Student: Which surface of the target does this antibody Fv cover? The target is a bacterial heavy metal-associated domain protein.

Target sequence: MMEKVLEIEGMTCAHCVARVKSALEGVAGVTSAEVDLESGTAKLHLQAAVTDDVLEGAVEDAGYEIV

Starting design: VH: QVQLVQSGAEVKKPGASVKVSCKASGYTSTGGAMNWVRQAPGQGLEWMGWIYPKSGITNYAQKVQGRVTMTADTSTSTAYMDLRSLRSDDTAVYYCARGLPDEGIYGMGVWGQGTTVTVSS VL: DIVMTQTPLSLSVTPGQPASISCKSSQSVVTSRGNALLYWYLQKPGQPPQLLIYKASNRFSGVPDRFSGSGSGTDFTLKISRVEAEDVGIYYCMQLKLLTRTFGQGTKVEIK

Structure prediction before any mutation:
Amino acid sequence: MMEKVLEIEGMTCAHCVARVKSALEGVAGVTSAEVDLESGTAKLHLQAAVTDDVLEGAVEDAGYEIV
Amino acid sequence: QVQLVQSGAEVKKPGASVKVSCKASGYTSTGGAMNWVRQAPGQGLEWMGWIYPKSGITNYAQKVQGRVTMTADTSTSTAYMDLRSLRSDDTAVYYCARGLPDEGIYGMGVWGQGTTVTVSS
Amino acid sequence: DIVMTQTPLSLSVTPGQPASISCKSSQSVVTSRGNALLYWYLQKPGQPPQLLIYKASNRFSGVPDRFSGSGSGTDFTLKISRVEAEDVGIYYCMQLKLLTRTFGQGTKVEIK
């Protein structure tokens, strides 16, 4: 089981957390995303390798940025 | 081949509701949001909102907040946009649009054919 | 919301001549990692919009190389090196930077 931590810019509320979580959990190979508003991070649990570009695109699609 | 196919044209009276469907096919992944965009006659494009089909999480444009509900049924690969309390200025062509995540393209890479909704008394 | 302003709103071009469309955003649409979240669409008469350019400068699959996108920050340009009859329609820029998507007003391109 692989884990990855992302730093996310632009999350200011619980709705932001839900959007980022949904975007990341829609990516093939991501089993879950634990999004923390206070630290501005997302901890991913991966069942397959996922490129940084795919994760970046997913977060951007939701309206946020990986730092 | 990736494709979005929408339900047929609708004619409604003011105060009614309309529900437009959008069926996705040919996708190998489920990533990316499904967007809804409308275009009034002779006007530009107006984004209405998006939904992440798996989670059901939505984001709506301010102008339609409170009147719109977007849903999805992953078992049929179909998204829905339900607009309530219709007014004559809701007359438009309604599009669904989604990314091409297998090509690394998010946003609105693929568009449905459009659904004409006419609101008249 | 980010306001997207296109100029010109209408353009009449002799076949084979170049065309250029400007899109200006009210704030930067470029991420901290340098991704310009600016897209160009063409809506041909009677058709849904179709993607031409993603992330400012990348041609979508099947788009002829006479189309090119450039720019950064708040200023973006779509160029058509030699306009053909099939290029007639309304061109829109769109930003994907914030929670909401916003389109420019559109630029109608016609052949004279």
């Amino acid at each position: 089981m692989m884990e990855k931590v992302l730093e996310i810019e632009g999350m200011t509320c619980a709705h932001c957390v839900a959007r980022v979580k949904s975007a990341l959990e829609g990516v093939a190979g991501v089993t879950s995303a634990e999004v923390d508003l206070e630290s501005g991070t997302a901890k991913l649990h991966l069942q397959a390798a996922v490129t940084d570009d795919v994760l970046e695109g997913a977060v951007e699609d939701a309206g946020y940025e990986i730092v | 081949q990736v494709q979005l196919v929408q339900s047929g044209a609708e004619v409604k009276k003011p105060g009614a509701s309309v529900k437009v469907s959008c069926k996705a096919s040919g996708y190998t992944s489920t990533g990316g949001a499904m967007n809804w965009v409308r275009q009034a006659p002779g006007q530009g494009l107006e984004w209405m909102g998006w939904i992440y089909p798996k989670s059901g999480i939505t984001n709506y444009a301010q102008k339609v907040q409170g009147r719109v509900t977007m849903t999805a049924d992953t078992s049929t690969s179909t998204a829905y946009m339900d607009l309530r309390s219709l007014r004559s200025d809701d007359t438009a062509v309604y599009y669904c649009a989604r990314g091409l995540p297998d090509e690394g393209i998010y946003g609105m890479g693929v568009w449905g054919q459009g659904t004409t909704v006419t609101v008249s008394s | 919301d980010i306001v997207m302003t296109q100029t010109p709103l209408s353009l009449s071009v002799t076949p084979g001549q170049p065309a250029s469309i400007s899109c200006k955003s009210s704030q930067s649409v470029v991420t901290s990692r340098g991704n310009a979240l600016l897209y160009w669409y063409l809506q041909k008469p009677g058709q849904p919009p179709q993607l031409l350019i993603y992330k400012a400068s990348n041609r979508f699959s099947g788009v002829p190389d006479r189309f090119s996108g450039s720019g950064s920050g708040t200023d973006f340009t779509l160029k058509i090196s030699r306009v053909e009859a099939e290029d007639v329609g309304i061109y829109y820029c769109m930003q994907l930077k914030l929670l909401t998507r916003t389109f420019g007003q559109g630029t109608k391109v016609e052949i004279k």

Tutor: It covers a helical face that includes R19, S22 and the acidic E56, E60 and D61, plus the loop around E65. Binder residues carry HC or LC, for heavy or light chain, and unprefixed residues are the target's. Numbering is sequential along each chain. Every structure and binding effect we discuss is computed, not measured.

Student: How would you rate the first round, HC A33H/W50F?

Tutor: Most likely very harmful. HC A33 hydrogen-bonds to D61 through its backbone, and HC W50 rests against R19. The variant has no reliable placement on the target, so crowding by histidine and reduced cover from phenylalanine are only possibilities. The starting design remains the baseline.

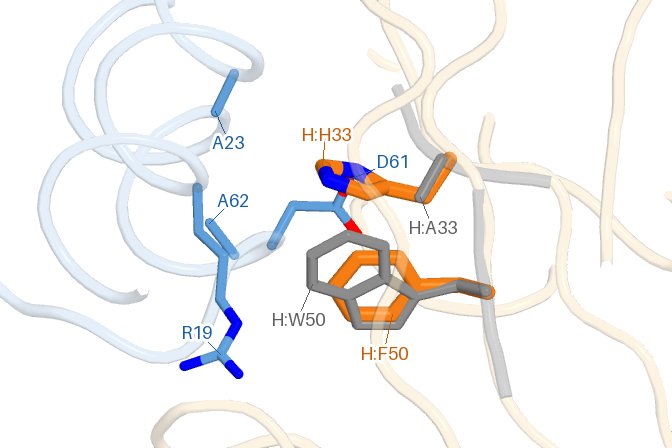
HC A33H/W50F is overlaid on the earlier pose near R19, D61 and A62, with old side chains gray, new ones orange and target residues blue. Throughout, dashed lines are the polar contacts of just the one model drawn; the text counts only contacts that most of the models share.

Student: Does HC I57L with LC L98G retain, exceed or fall short of the baseline's binding?

Tutor: It exceeds it in the prediction, and both mutations are kept. HC L57 covers A18, R19 and S22 as isoleucine did, while LC position 98 only grazes G63 either way. Nearby, HC K54 gains a hydrogen bond to the E25 backbone, and LC L99 trades R19 for G63. Leucine may fit the helix better, or glycine may relax CDR-L3.

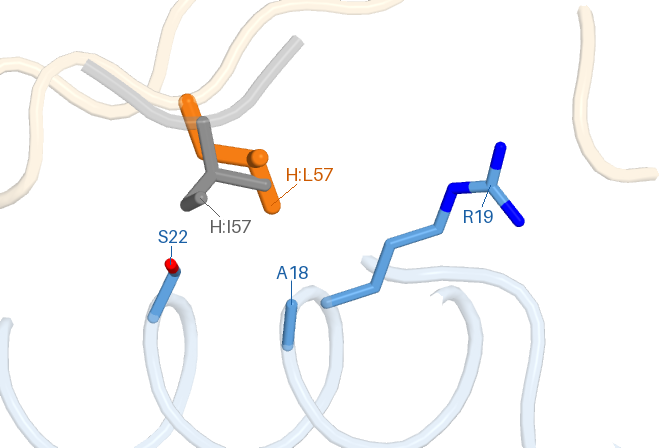
HC I57L is shown beside A18, R19 and S22.

Student: Does HC G31T with LC R33W strengthen binding?

Tutor: No, predicted binding gets much weaker. In the baseline, HC G31 bonds backbone to backbone with G26, and LC R33 forms a salt bridge with E56 and contacts I66. Tryptophan cannot supply that charge, and threonine may strain the loop, but no dependable pose is available to check either idea.

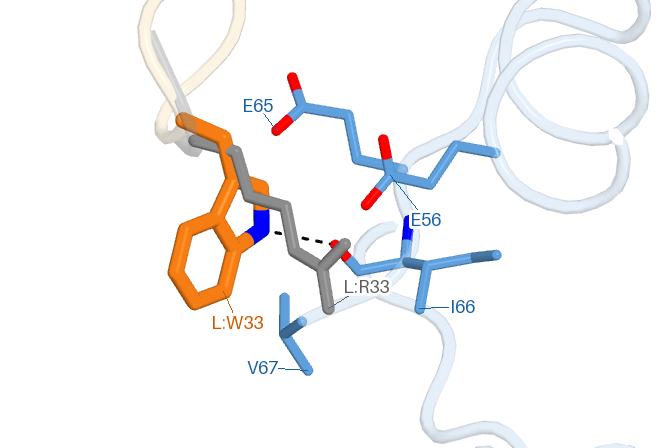
LC R33W is shown with E56, E65, I66 and V67.

Student: Does HC Y106H with LC L96K make the binder stick better?

Tutor: No, modelled binding is far worse. HC Y106 lies across G57, A58 and D61 and hydrogen-bonds to the V54 backbone, whereas histidine only rests on V54 and G57. LC K96 turns a marginal contact into a salt bridge with D61, yet that does not rescue the pair.

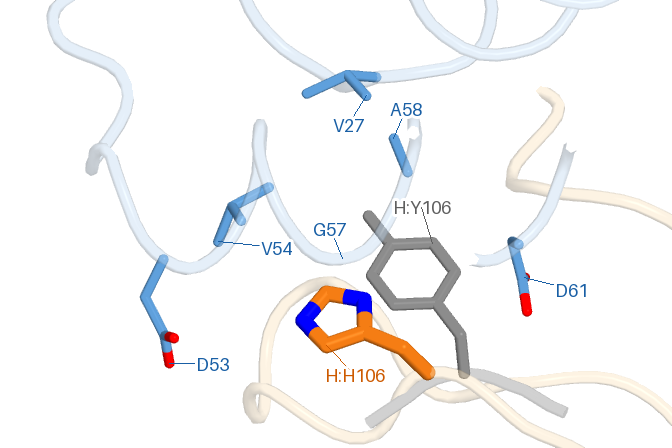
HC Y106H is shown with V54, G57, A58 and D61.

Student: How does binding shift, if at all, with HC S29R/L57I?

Tutor: Sharply downward, by prediction. HC S29 sits against A28, which arginine hardly reaches, and the bonds from HC A33 to D61 and HC K54 to E25 disappear. The restored isoleucine touches the same residues as leucine, so its share is unclear.

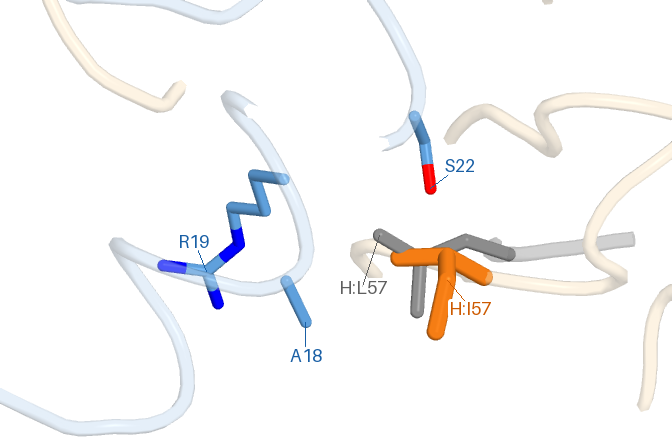
HC L57I is shown beside A18, R19 and S22.

Student: True or false: HC Y52R with LC S32N would outperform the baseline.

Tutor: False, it is expected to underperform badly, with no trustworthy pose. HC Y52 fits against S22, A23 and A62 and hydrogen-bonds to D61 and the A62 backbone, while LC S32 bonds to E65. A flexible arginine may be a poor substitute for that ring, even near an acid.

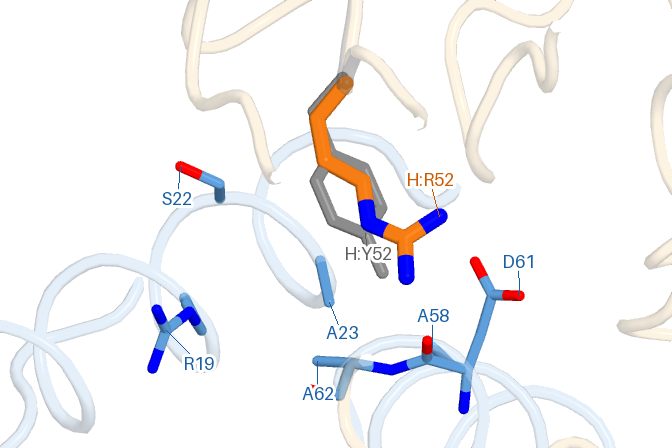
HC Y52R is overlaid on the earlier pose near S22, A23, D61 and A62.

Student: How would you rate LC T31S/L99Y?

Tutor: Strongly harmful, most likely. LC T31 contacts E60 and E65, but serine keeps only E65, perhaps for want of the methyl group. LC Y99 covers G63 and Y64 as leucine did, though its bulk may disturb the fit. LC R33 also loses its bond to the I66 backbone.

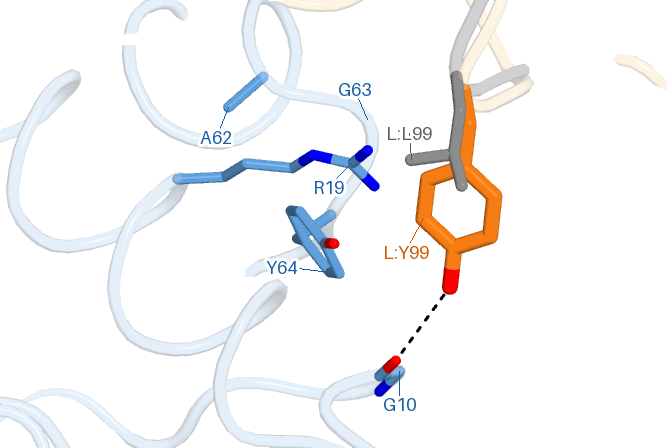
LC L99Y is shown with R19, G63 and Y64.

Student: Does HC T30D/Y106H match, exceed or fall short of the baseline?

Tutor: It falls short in the prediction. HC position 30 skims G26 before and after. Histidine keeps the packing on G57, A58 and D61 this time, but again lacks the bond to V54, plausibly because it is shorter than tyrosine. Adding aspartate against an acidic target may also cost something.

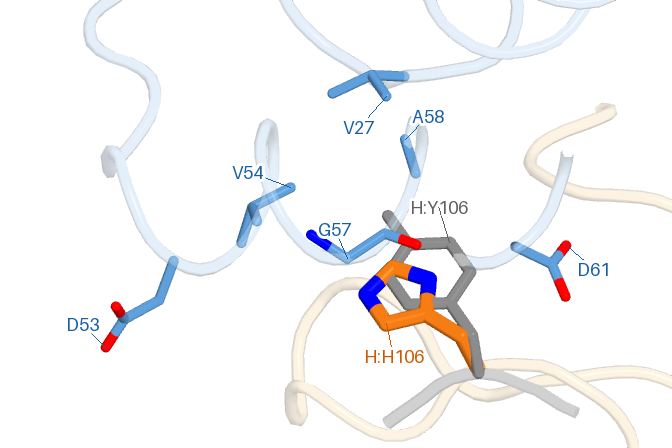
HC Y106H is shown near V54, G57, A58 and D61.

Student: Does HC D102M/Y106T with LC K97E/L99Y strengthen binding?

Tutor: No, computed binding is far weaker. HC T106 gives up V54 and A58, and reversing the charge of LC K97 removes its salt bridge with E65. Either loss could matter. HC M102 stays peripheral, and LC Y99 lies against R19 and Y64 instead of G63 and Y64.

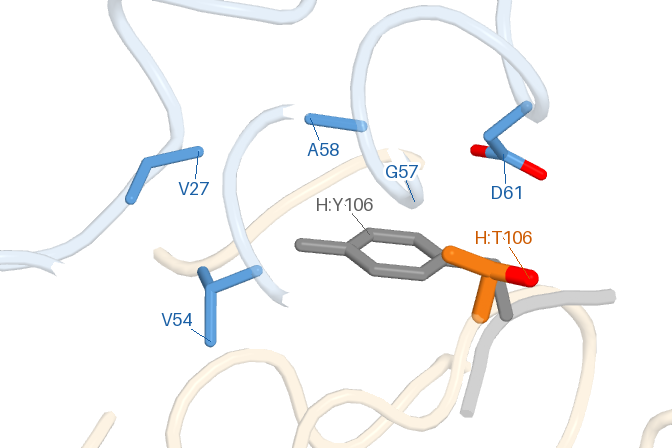
HC Y106T is shown with V54, G57, A58 and D61.

Student: Would LC R33N/N35V give a better grip?

Tutor: No, the predicted grip is much worse. LC N33 keeps the bond to the I66 backbone but loses the salt bridge with E56. Valine cannot make the hydrogen bonds that LC N35 offers E56 and E60. Together they seem to deprive this acidic patch of polar partners.

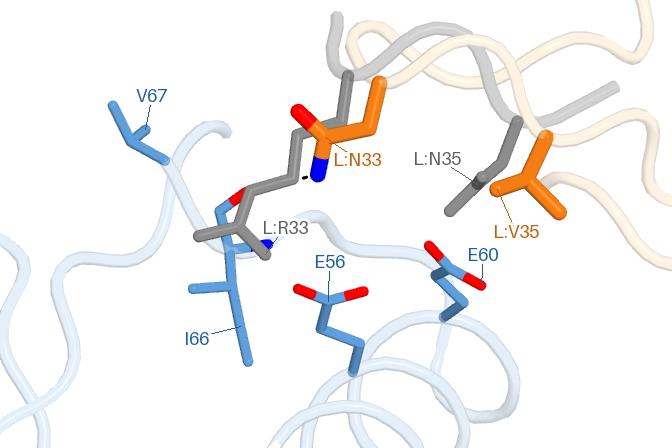
LC R33N/N35V is shown with E56, E60, I66 and V67.

Student: Which way, if any, does binding move with HC Y52R/Y106H and LC T31Y/N35V?

Tutor: Far downward, the prediction says. These mutations replace both tyrosines that contact D61, along with LC residues that meet E60. No credible pose emerges, so the damage cannot be traced to any one of them.

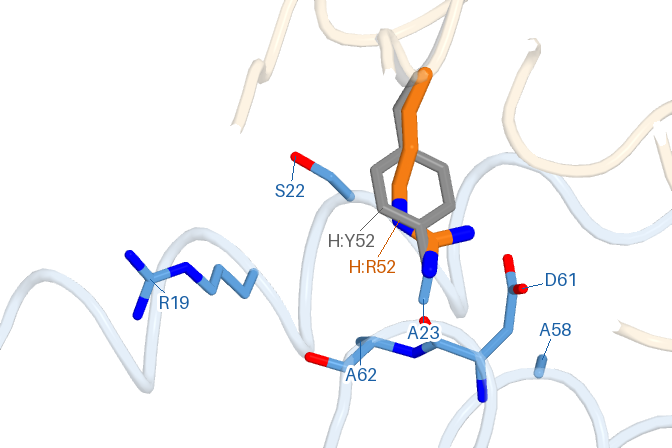
HC Y52R is laid onto the earlier pose beside S22, A23, D61 and A62.

Student: True or false: HC G32P with LC L99G would beat the baseline.

Tutor: True, it is predicted to bind better, and both mutations join the baseline. HC position 32 still only brushes D61, and LC G99 gives up leucine's packing on G63 and Y64. HC S29 gains a bond to the G26 backbone and LC N35 settles against E60, but HC A33, HC Y52 and HC K54 lose hydrogen bonds. The contacts don't explain the gain, though proline may steady CDR-H1.

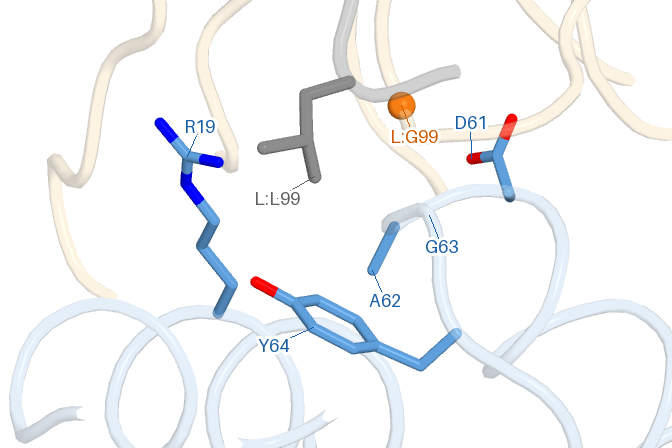
LC L99G is shown with D61, A62, G63 and Y64.

Student: How would you rate HC G109A with LC V30T/A56G/L96T?

Tutor: Beneficial, most likely, and all are carried forward. LC position 96 lightly touches E60 and D61 before and after, and the others make no lasting target contact. Some contacts of HC S29 and LC R33 are even lost, so the benefit may be indirect, through loop shape.

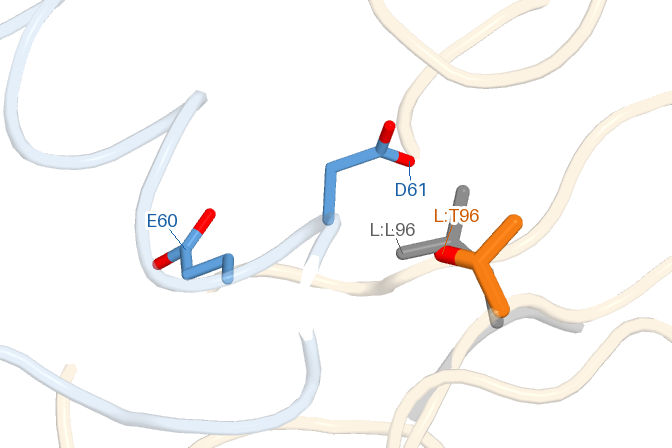
LC L96T is shown beside E60 and D61.

Student: Does HC K54R with LC R33H retain, exceed or fall short of that binding?

Tutor: It roughly retains it in the prediction, so the baseline stays. HC K54 bonds to the E25 backbone in this baseline, and arginine also reaches the backbones of target V30 and T31. LC H33 loses the salt bridge with E56. Gain and loss may cancel.

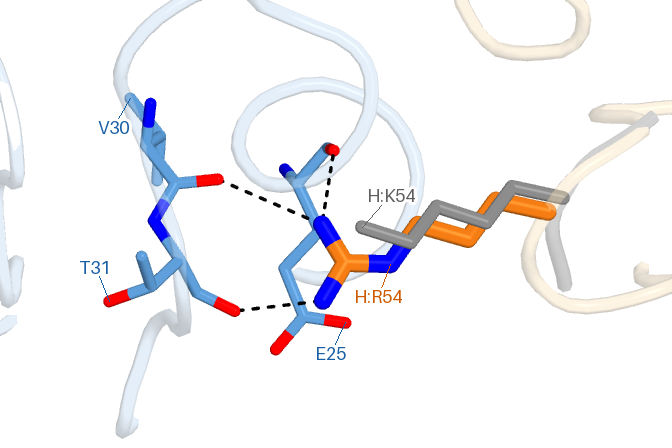
HC K54R is shown with target E25, V30 and T31.

Student: Does HC N59D with LC G98A strengthen binding?

Tutor: No, modelled binding stays about the same, and neither mutation is kept. HC D59 turns a hydrogen bond with R19 into a salt bridge and engages H15, while LC A98 remains marginal near G63. HC W50 moves from R19 to A62, which may offset the new pairing.

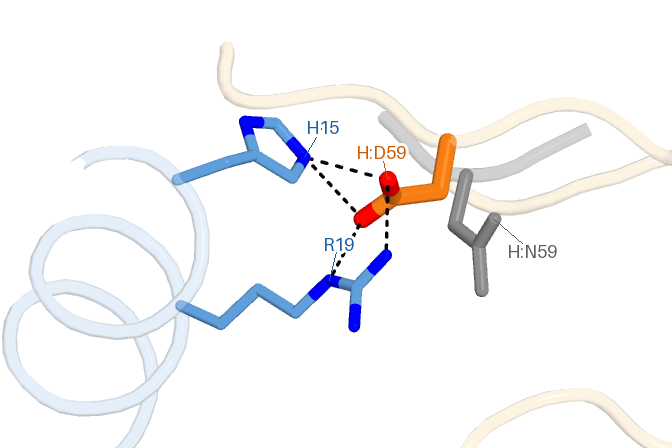
HC N59D is shown with H15 and R19.

Student: Which design is best overall?

Tutor: The one carrying HC G32P/I57L/G109A and LC V30T/A56G/L96T/L98G/L99G. It is predicted to bind far better than the start, with a confidently modelled interface.

Final design: VH: QVQLVQSGAEVKKPGASVKVSCKASGYTSTGPAMNWVRQAPGQGLEWMGWIYPKSGLTNYAQKVQGRVTMTADTSTSTAYMDLRSLRSDDTAVYYCARGLPDEGIYGMAVWGQGTTVTVSS VL: DIVMTQTPLSLSVTPGQPASISCKSSQSVTTSRGNALLYWYLQKPGQPPQLLIYKGSNRFSGVPDRFSGSGSGTDFTLKISRVEAEDVGIYYCMQTKGGTRTFGQGTKVEIK

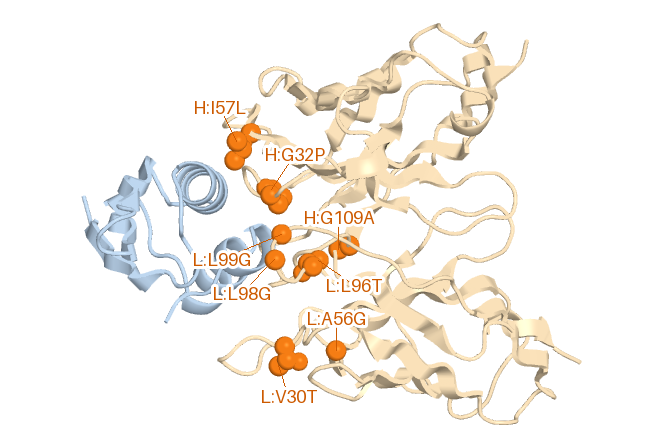
The final complex is shown with the target pale blue, the binder pale orange and the side chains that differ from the start as orange spheres.

Student: So what does this target want from a binder?

Tutor: The predictions favor positive charges and hydrogen-bond donors facing its acids: LC R33 at E56, LC N35 at E56 and E60, LC S32 at E65, and LC R101 and the HC G107 backbone at D61. LC T31 and LC L37 add packing against E60.

On the helices they favor aromatic and aliphatic cover, with HC W50, HC Y52 and HC L57 over A18, R19, S22 and A23, and HC Y106 across G57, A58 and D61. HC K54, HC S55 and HC N59 supply hydrogen bonds alongside. Small residues at LC positions 96, 98 and 99 and proline at HC position 32 accompany the gains.

They disfavor designs that replace HC Y52 or HC Y106, put tyrosine at LC position 99, or strip polar partners from E56 and E60 together. An extra salt bridge does not guarantee a predicted gain. Since every round combines mutations, each single-position preference remains an inference.